Side-chain swaps in a minibinder against CsoR

The target is the bacterial copper-sensing transcriptional repressor CsoR: MKRNGKQQAVRRLRIAKGQIEGLERMVRQDQYCIDILRQSLAVKEALSSFERVILQHHLDTHVAEQMRKGEKAKSVKELLEIYRLSNK

The starting binder is: MERLRRRGRRMRRGIESDEEFLFQLFQWQIDSAAAYSETEASGLPEEEKERRRRMLRRLRDKLIEELESSPPEEQREVLRRQGELVLEVR

The predicted pose of the binder on its target:
């Protein structure tokens, strides 16, 4: 992963990490359940954003190399495995 | 949804190489994830949000099933038809 793409991915992960830490504090403080659930949904969205960064980076940096190596079938299989699990 | 429909319009025109196929397939998954996020962030009634979630899941499941069941030489046409499909659903 190129330096700029890695920095972007780490930034997205740091956002999710901070939100998880906030979620833990809300639970320890017995905050209102709906507010806790709302924060939990925000964590899910932050991870989705991180996943999109990773997929975009993979597309930008690796797909042409995989085609040159004759690895189309492998690339399709790997992507579909992730896609099947997405947004369950 | 406009982002995903725009992707569908590009895919409908046809896929001329295996490299383009992988590019469009990856972009489709990225744009599908964006459509989920847009649905959740929208001001739509919850009933409309659920309809969009079901539609997006059905588009995902159909594409996966067709790609897994198709020989490699048919996969580009599968993706082209996926482009047609997303433009026909509401």
């Amino acid at each position: 992963m190129k330096r700029n793409g890695k920095q972007q991915a780490v930034r997205r992960l740091r956002i999710a990490k901070g939100q998880i830490e906030g979620l833990e504090r809300m639970v320890r403080q017995d905050q209102y359940c709906i507010d806790i659930l709302r924060q939990s949904l925000a964590v899910k969205e932050a991870l989705s954003s991180f996943e999109r960064v990773i997929l975009q980076h993979h597309l930008d940096t690796h797909v042409a190399e995989q085609m040159r190596k004759g690895e189309k079938a492998k690339s399709v299989k790997e992507l579909l495995e992730i896609y099947r699990l997405s947004n369950k | 949804m406009e982002r995903l429909r725009r992707r569908g319009r590009r895919m409908r025109r046809g896929i001329e190489s295996d490299e383009e196929f992988l590019f469009q397939l990856f972009q489709w998954q990225i744009d599908s994830a964006a459509a989920y996020s847009e649905t959740e962030a929208s001001g739509l009634p919850e009933e409309e949000k659920e309809r969009r979630r079901r539609m997006l899941r059905r588009l995902r499941d159909k594409l996966i099933e067709e790609l897994e069941s198709s020989p490699p030489e048919e996969q580009r046409e599968v993706l082209r038809r996926q482009g047609e499909l997303v433009l026909e659903v509401r």

All structures and changes in binding described here are computed predictions, not laboratory measurements.

Round 1. Does the binder swap S37W favour or disfavour binding to CsoR?

Prediction: It strongly disfavours binding. In the parent, the best design so far, S37 on helix 2 hydrogen-bonds to target E45 and R52. With tryptophan, no reliable complex emerges, suggesting that this polar spot cannot fit a bulky ring.

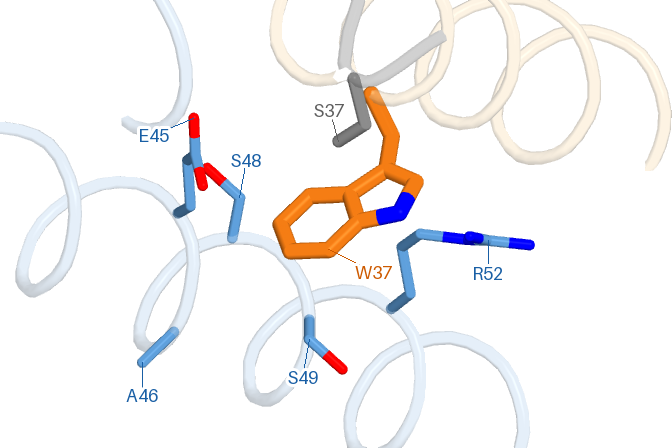
S37W, with the old side chain in gray, the new one in orange and target residues, including E45, S48 and R52, in blue. Here and below, any dashes link polar atoms that lie close in one sampled model; a bond that most other predictions lack is treated as absent in the text.

Round 2. Do W28F and A33M, both on helix 2, strengthen binding?

Prediction: No, binding stays about the same. Binder F28 still touches target Y83 but lacks tryptophan's hydrogen bond, while M33 reaches target E51 as well as R52. The effects may be small or may cancel, and neither swap is kept.

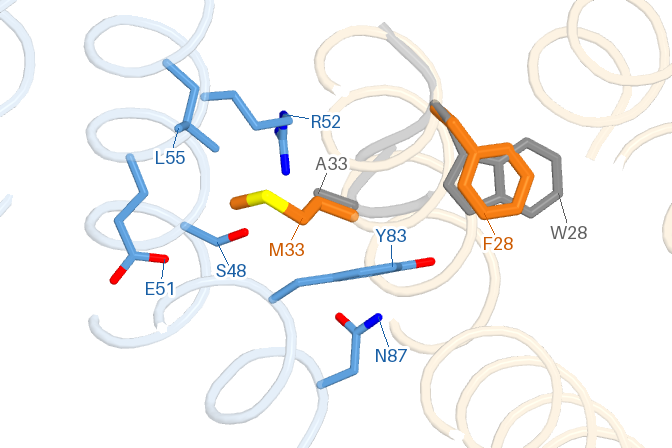
W28F and A33M near target E51, R52 and Y83.

Round 3. Is F26G with A33M a gain or a loss for binding?

Prediction: Seemingly a large gain, and this becomes the parent. On helix 2, F26 lies against target L55, H58, L59, V63 and L79, contacts that glycine mostly gives up. M33 again adds target E51, and binder L22 shifts from target K72 to V76 and L79. Removing the ring may let the helix settle better, though F26G is not tested alone.

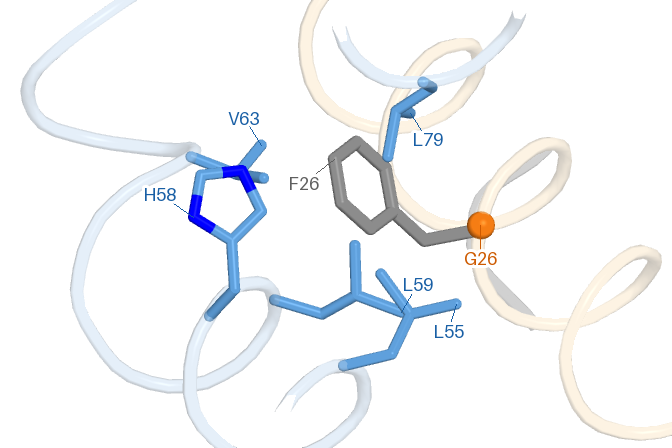
F26G facing target L55, H58, L59, V63 and L79.

Round 4. What would you expect R57K to do to binding strength?

Prediction: Probably nothing, so the parent stays. R57 on binder helix 3 only grazes target N87, and lysine makes no lasting contact, so there seems little to lose.

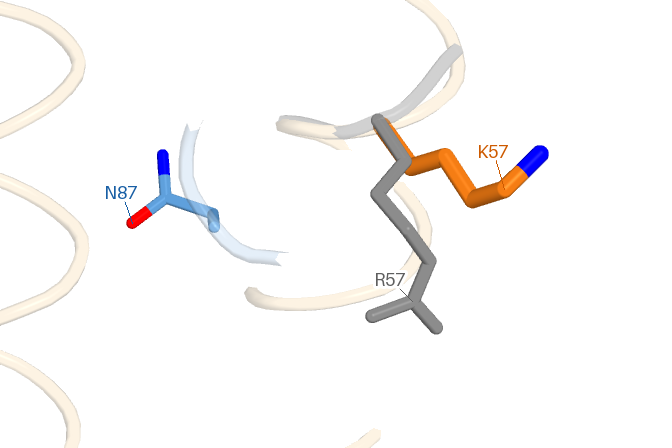
R57K near target N87.

Round 5. Does S32A give the target a stronger partner than the parent?

Prediction: No, an equivalent one, and serine stays. This helix 2 position trades a hydrogen bond to target Y83 for nonpolar contact with it, apparently a fair exchange.

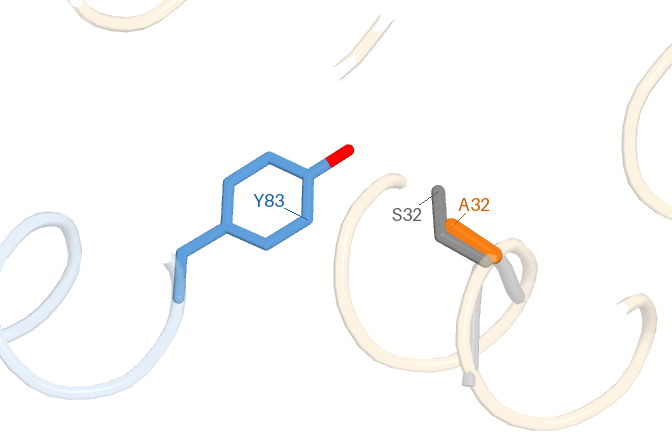
S32A beside target Y83.

Round 6. Is the variant with E19D and L67G a poorer binder than the parent?

Prediction: Yes, a poorer binder. On helix 2, the shorter D19 keeps target M67 but loses A64. On helix 3, G67 all but loses leucine's contact with target L80. Lost hydrophobic contact or a floppier helix could be responsible, but the swaps' effects cannot be separated.

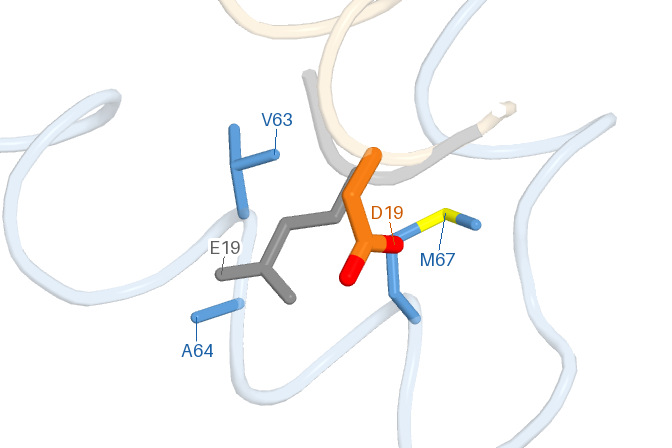
E19D near target V63, A64 and M67.

Round 7. Does P72E, on binder helix 4, favour or disfavour binding?

Prediction: It does neither, and proline stays. A backbone hydrogen bond to target K72 gives way to side-chain contact and a salt bridge with that lysine. Competition from water may leave the charge pair worth little.

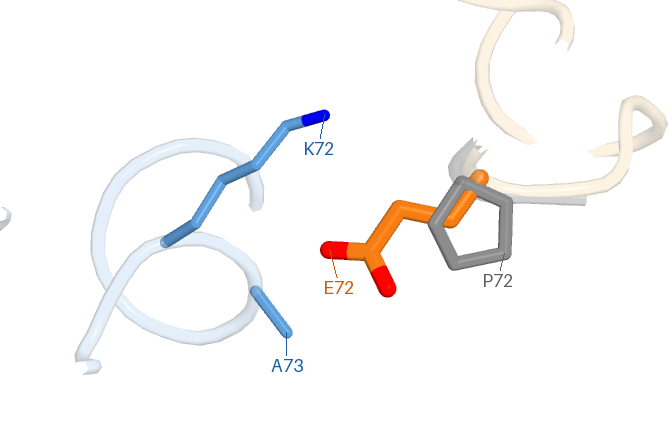
Binder swap P72E beside target K72 and A73.

Round 8. Does I64E strengthen binding to the target?

Prediction: No, binding gets much weaker. I64 on helix 3 rests against target Y83 and R84, and the variant has no dependable bound arrangement. Although glutamate could pair with arginine, burying its charge probably costs too much.

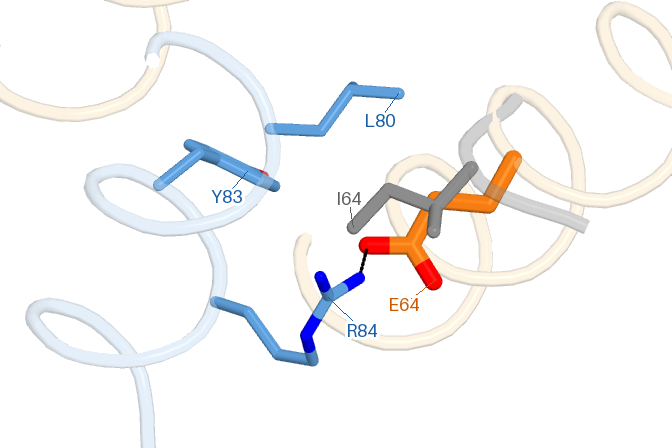
I64E among target L80, Y83 and R84.

Round 9. Are Q29E and I30M, on helix 2, a gain or a loss together?

Prediction: Seemingly a loss. E29 still touches target L79 and Y83 but cannot donate glutamine's hydrogen bond to the L79 backbone. M30 keeps target L55 and Q56 but loses R52. A charge among hydrophobic neighbours is a plausible cause, though either swap could contribute.

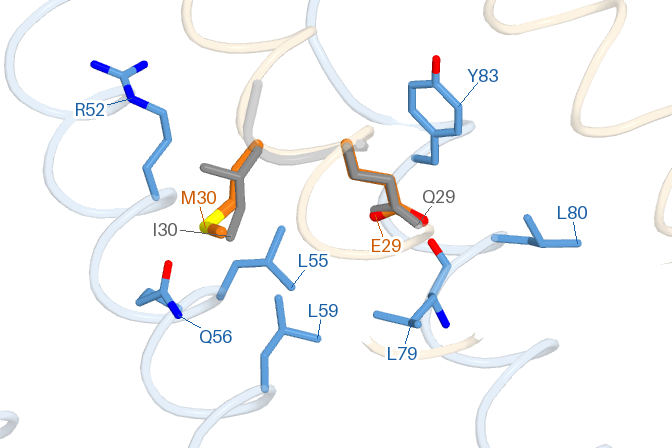
Q29E and I30M near target R52, L55, Q56, L79 and Y83.

Round 10. What, if anything, would Q29I do to binding strength?

Prediction: Probably strengthen it, and this variant becomes the parent. Isoleucine also forfeits the hydrogen bond, but touches target L55 in addition to L79 and Y83. This hydrophobic patch appears to prefer a nonpolar side chain to an amide or a charge.

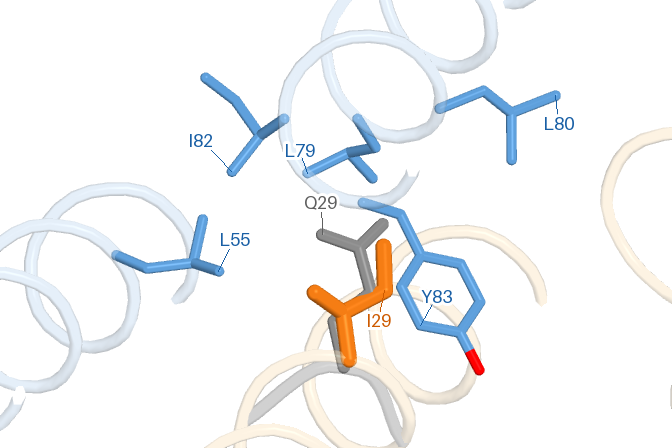
Q29I among target L55, L79 and Y83.

Round 11. Do Y36Q and A41R, on helix 2, give the target a stronger partner?

Prediction: No, an equivalent one, and neither is kept. Q36 touches target N87 as tyrosine does. R41 forms a salt bridge with target E45, where alanine has no regular contact, but binder S37 loses hydrogen bonds to target S48 and R52, perhaps offsetting it.

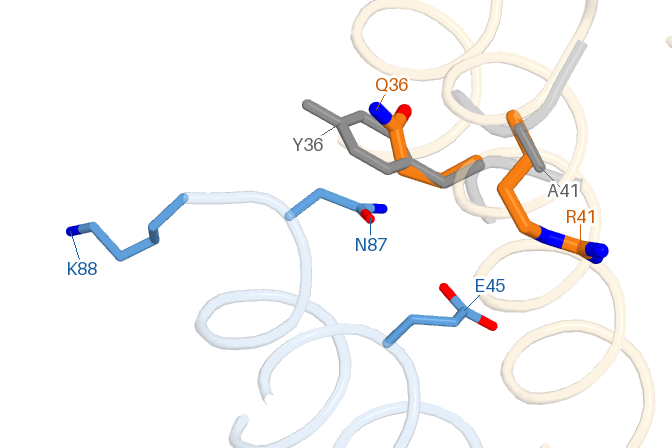
Y36Q and A41R near target E45, N87 and K88.

Round 12. Is the variant with L25R and S37E a poorer binder than the parent?

Prediction: Yes, a far poorer one, with no credible docked structure. On the parent's helix 2, L25 meets target L79 and L80, and S37 hydrogen-bonds to target E45, S48 and R52. Arginine would put a charge against leucines, and glutamate could crowd its site or repel E45. Either might suffice.

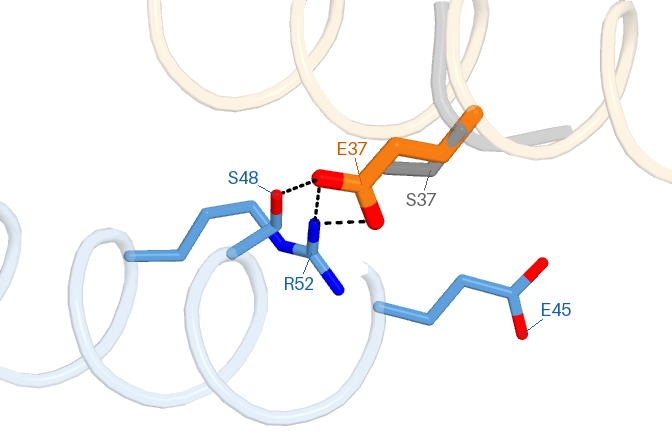
S37E beside target E45, S48 and R52.

Round 13. Does E68D, on helix 3, favour or disfavour binding?

Prediction: It does neither, and the parent stands. Both acids form a salt bridge with target R84, whose flexible side chain presumably accommodates the shorter one.

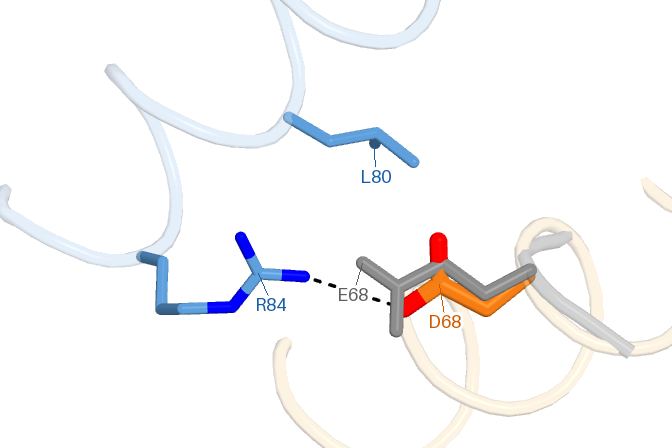
E68D near target L80 and R84.

Round 14. Do D18Q and I30W, on helix 2, strengthen binding?

Prediction: No, binding gets much weaker. Q18 replaces a salt bridge to target K72 with a hydrogen bond and loses target M67. W30 keeps isoleucine's neighbours and hydrogen-bonds to the backbone of target R52, but binder Q27 loses target Q56 and L59. The lost charge, the added bulk or both may be responsible.

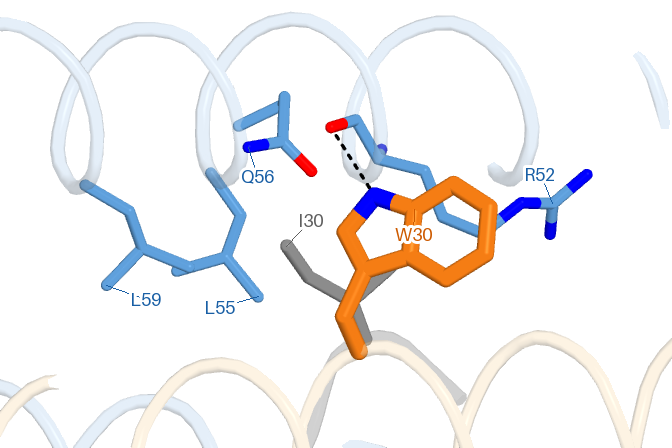
I30W facing target R52, L55, Q56 and L59.

Round 15. Is Y36Q with R57H a gain or a loss for binding?

Prediction: Seemingly a wash, and neither is kept. Binder Q36 drifts from target N87, while H57, like arginine, only brushes it. Contact with this loop residue appears to matter little.

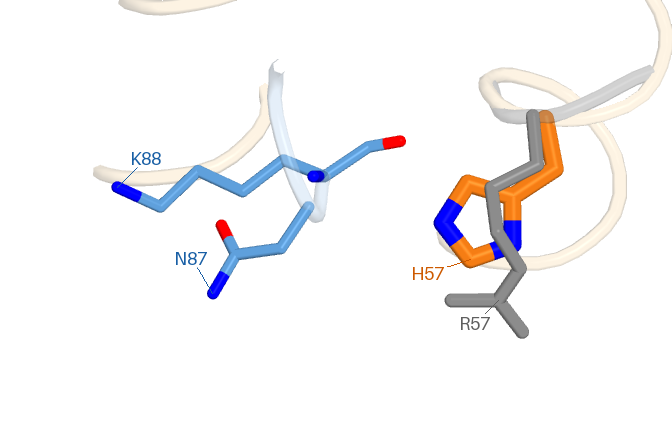
R57H near target N87 and K88.

Round 16. What would you expect D18E and S37L to do to binding strength?

Prediction: Probably weaken it. Binder E18 preserves the contact with target M67 and the salt bridge to K72, whereas L37 merely leans on target E45, without serine's hydrogen bonds. That points to S37L, in line with round 1, but does not isolate it.

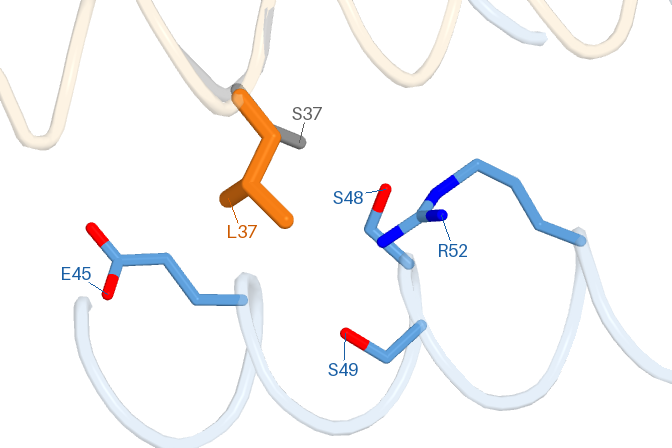
S37L beside target E45, S48 and R52.

The best design is the round 10 variant, which carries F26G, Q29I and A33M and is predicted to bind far better than the start: MERLRRRGRRMRRGIESDEEFLFQLGQWIIDSMAAYSETEASGLPEEEKERRRRMLRRLRDKLIEELESSPPEEQREVLRRQGELVLEVR

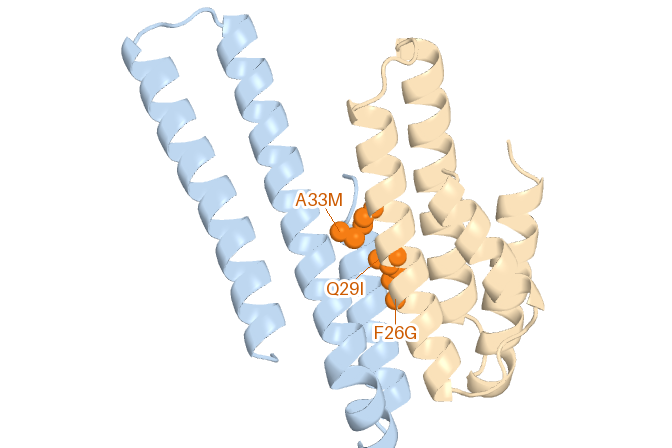
The final complex, with the target pale blue, the binder pale orange and side chains that differ from the start as orange spheres.

Against CsoR, the predictions favour a hydrophobic face on binder helix 2, with L22, L25, I29 and I30 covering target L55, V63, M67, V76, L79 and L80. On helix 3, they favour nonpolar I64 against target Y83 and R84, and probably L67 against L80. Small residues seem to suit two binder positions: glycine at 26, tested alongside M33, and serine at 37, facing target E45, S48 and R52. Acids at binder 18 and 68 pair with target K72 and R84, while binder 28, 32, 36, 41, 57 and 72 tolerate the swaps tried.

The predictions most clearly disfavour a negative charge at binder 64 and bulk at 37. Less certainly, because those swaps come in pairs, they also argue against charges at 25 or 29, a large ring at 30, glycine at 67 and losing the acid at 18.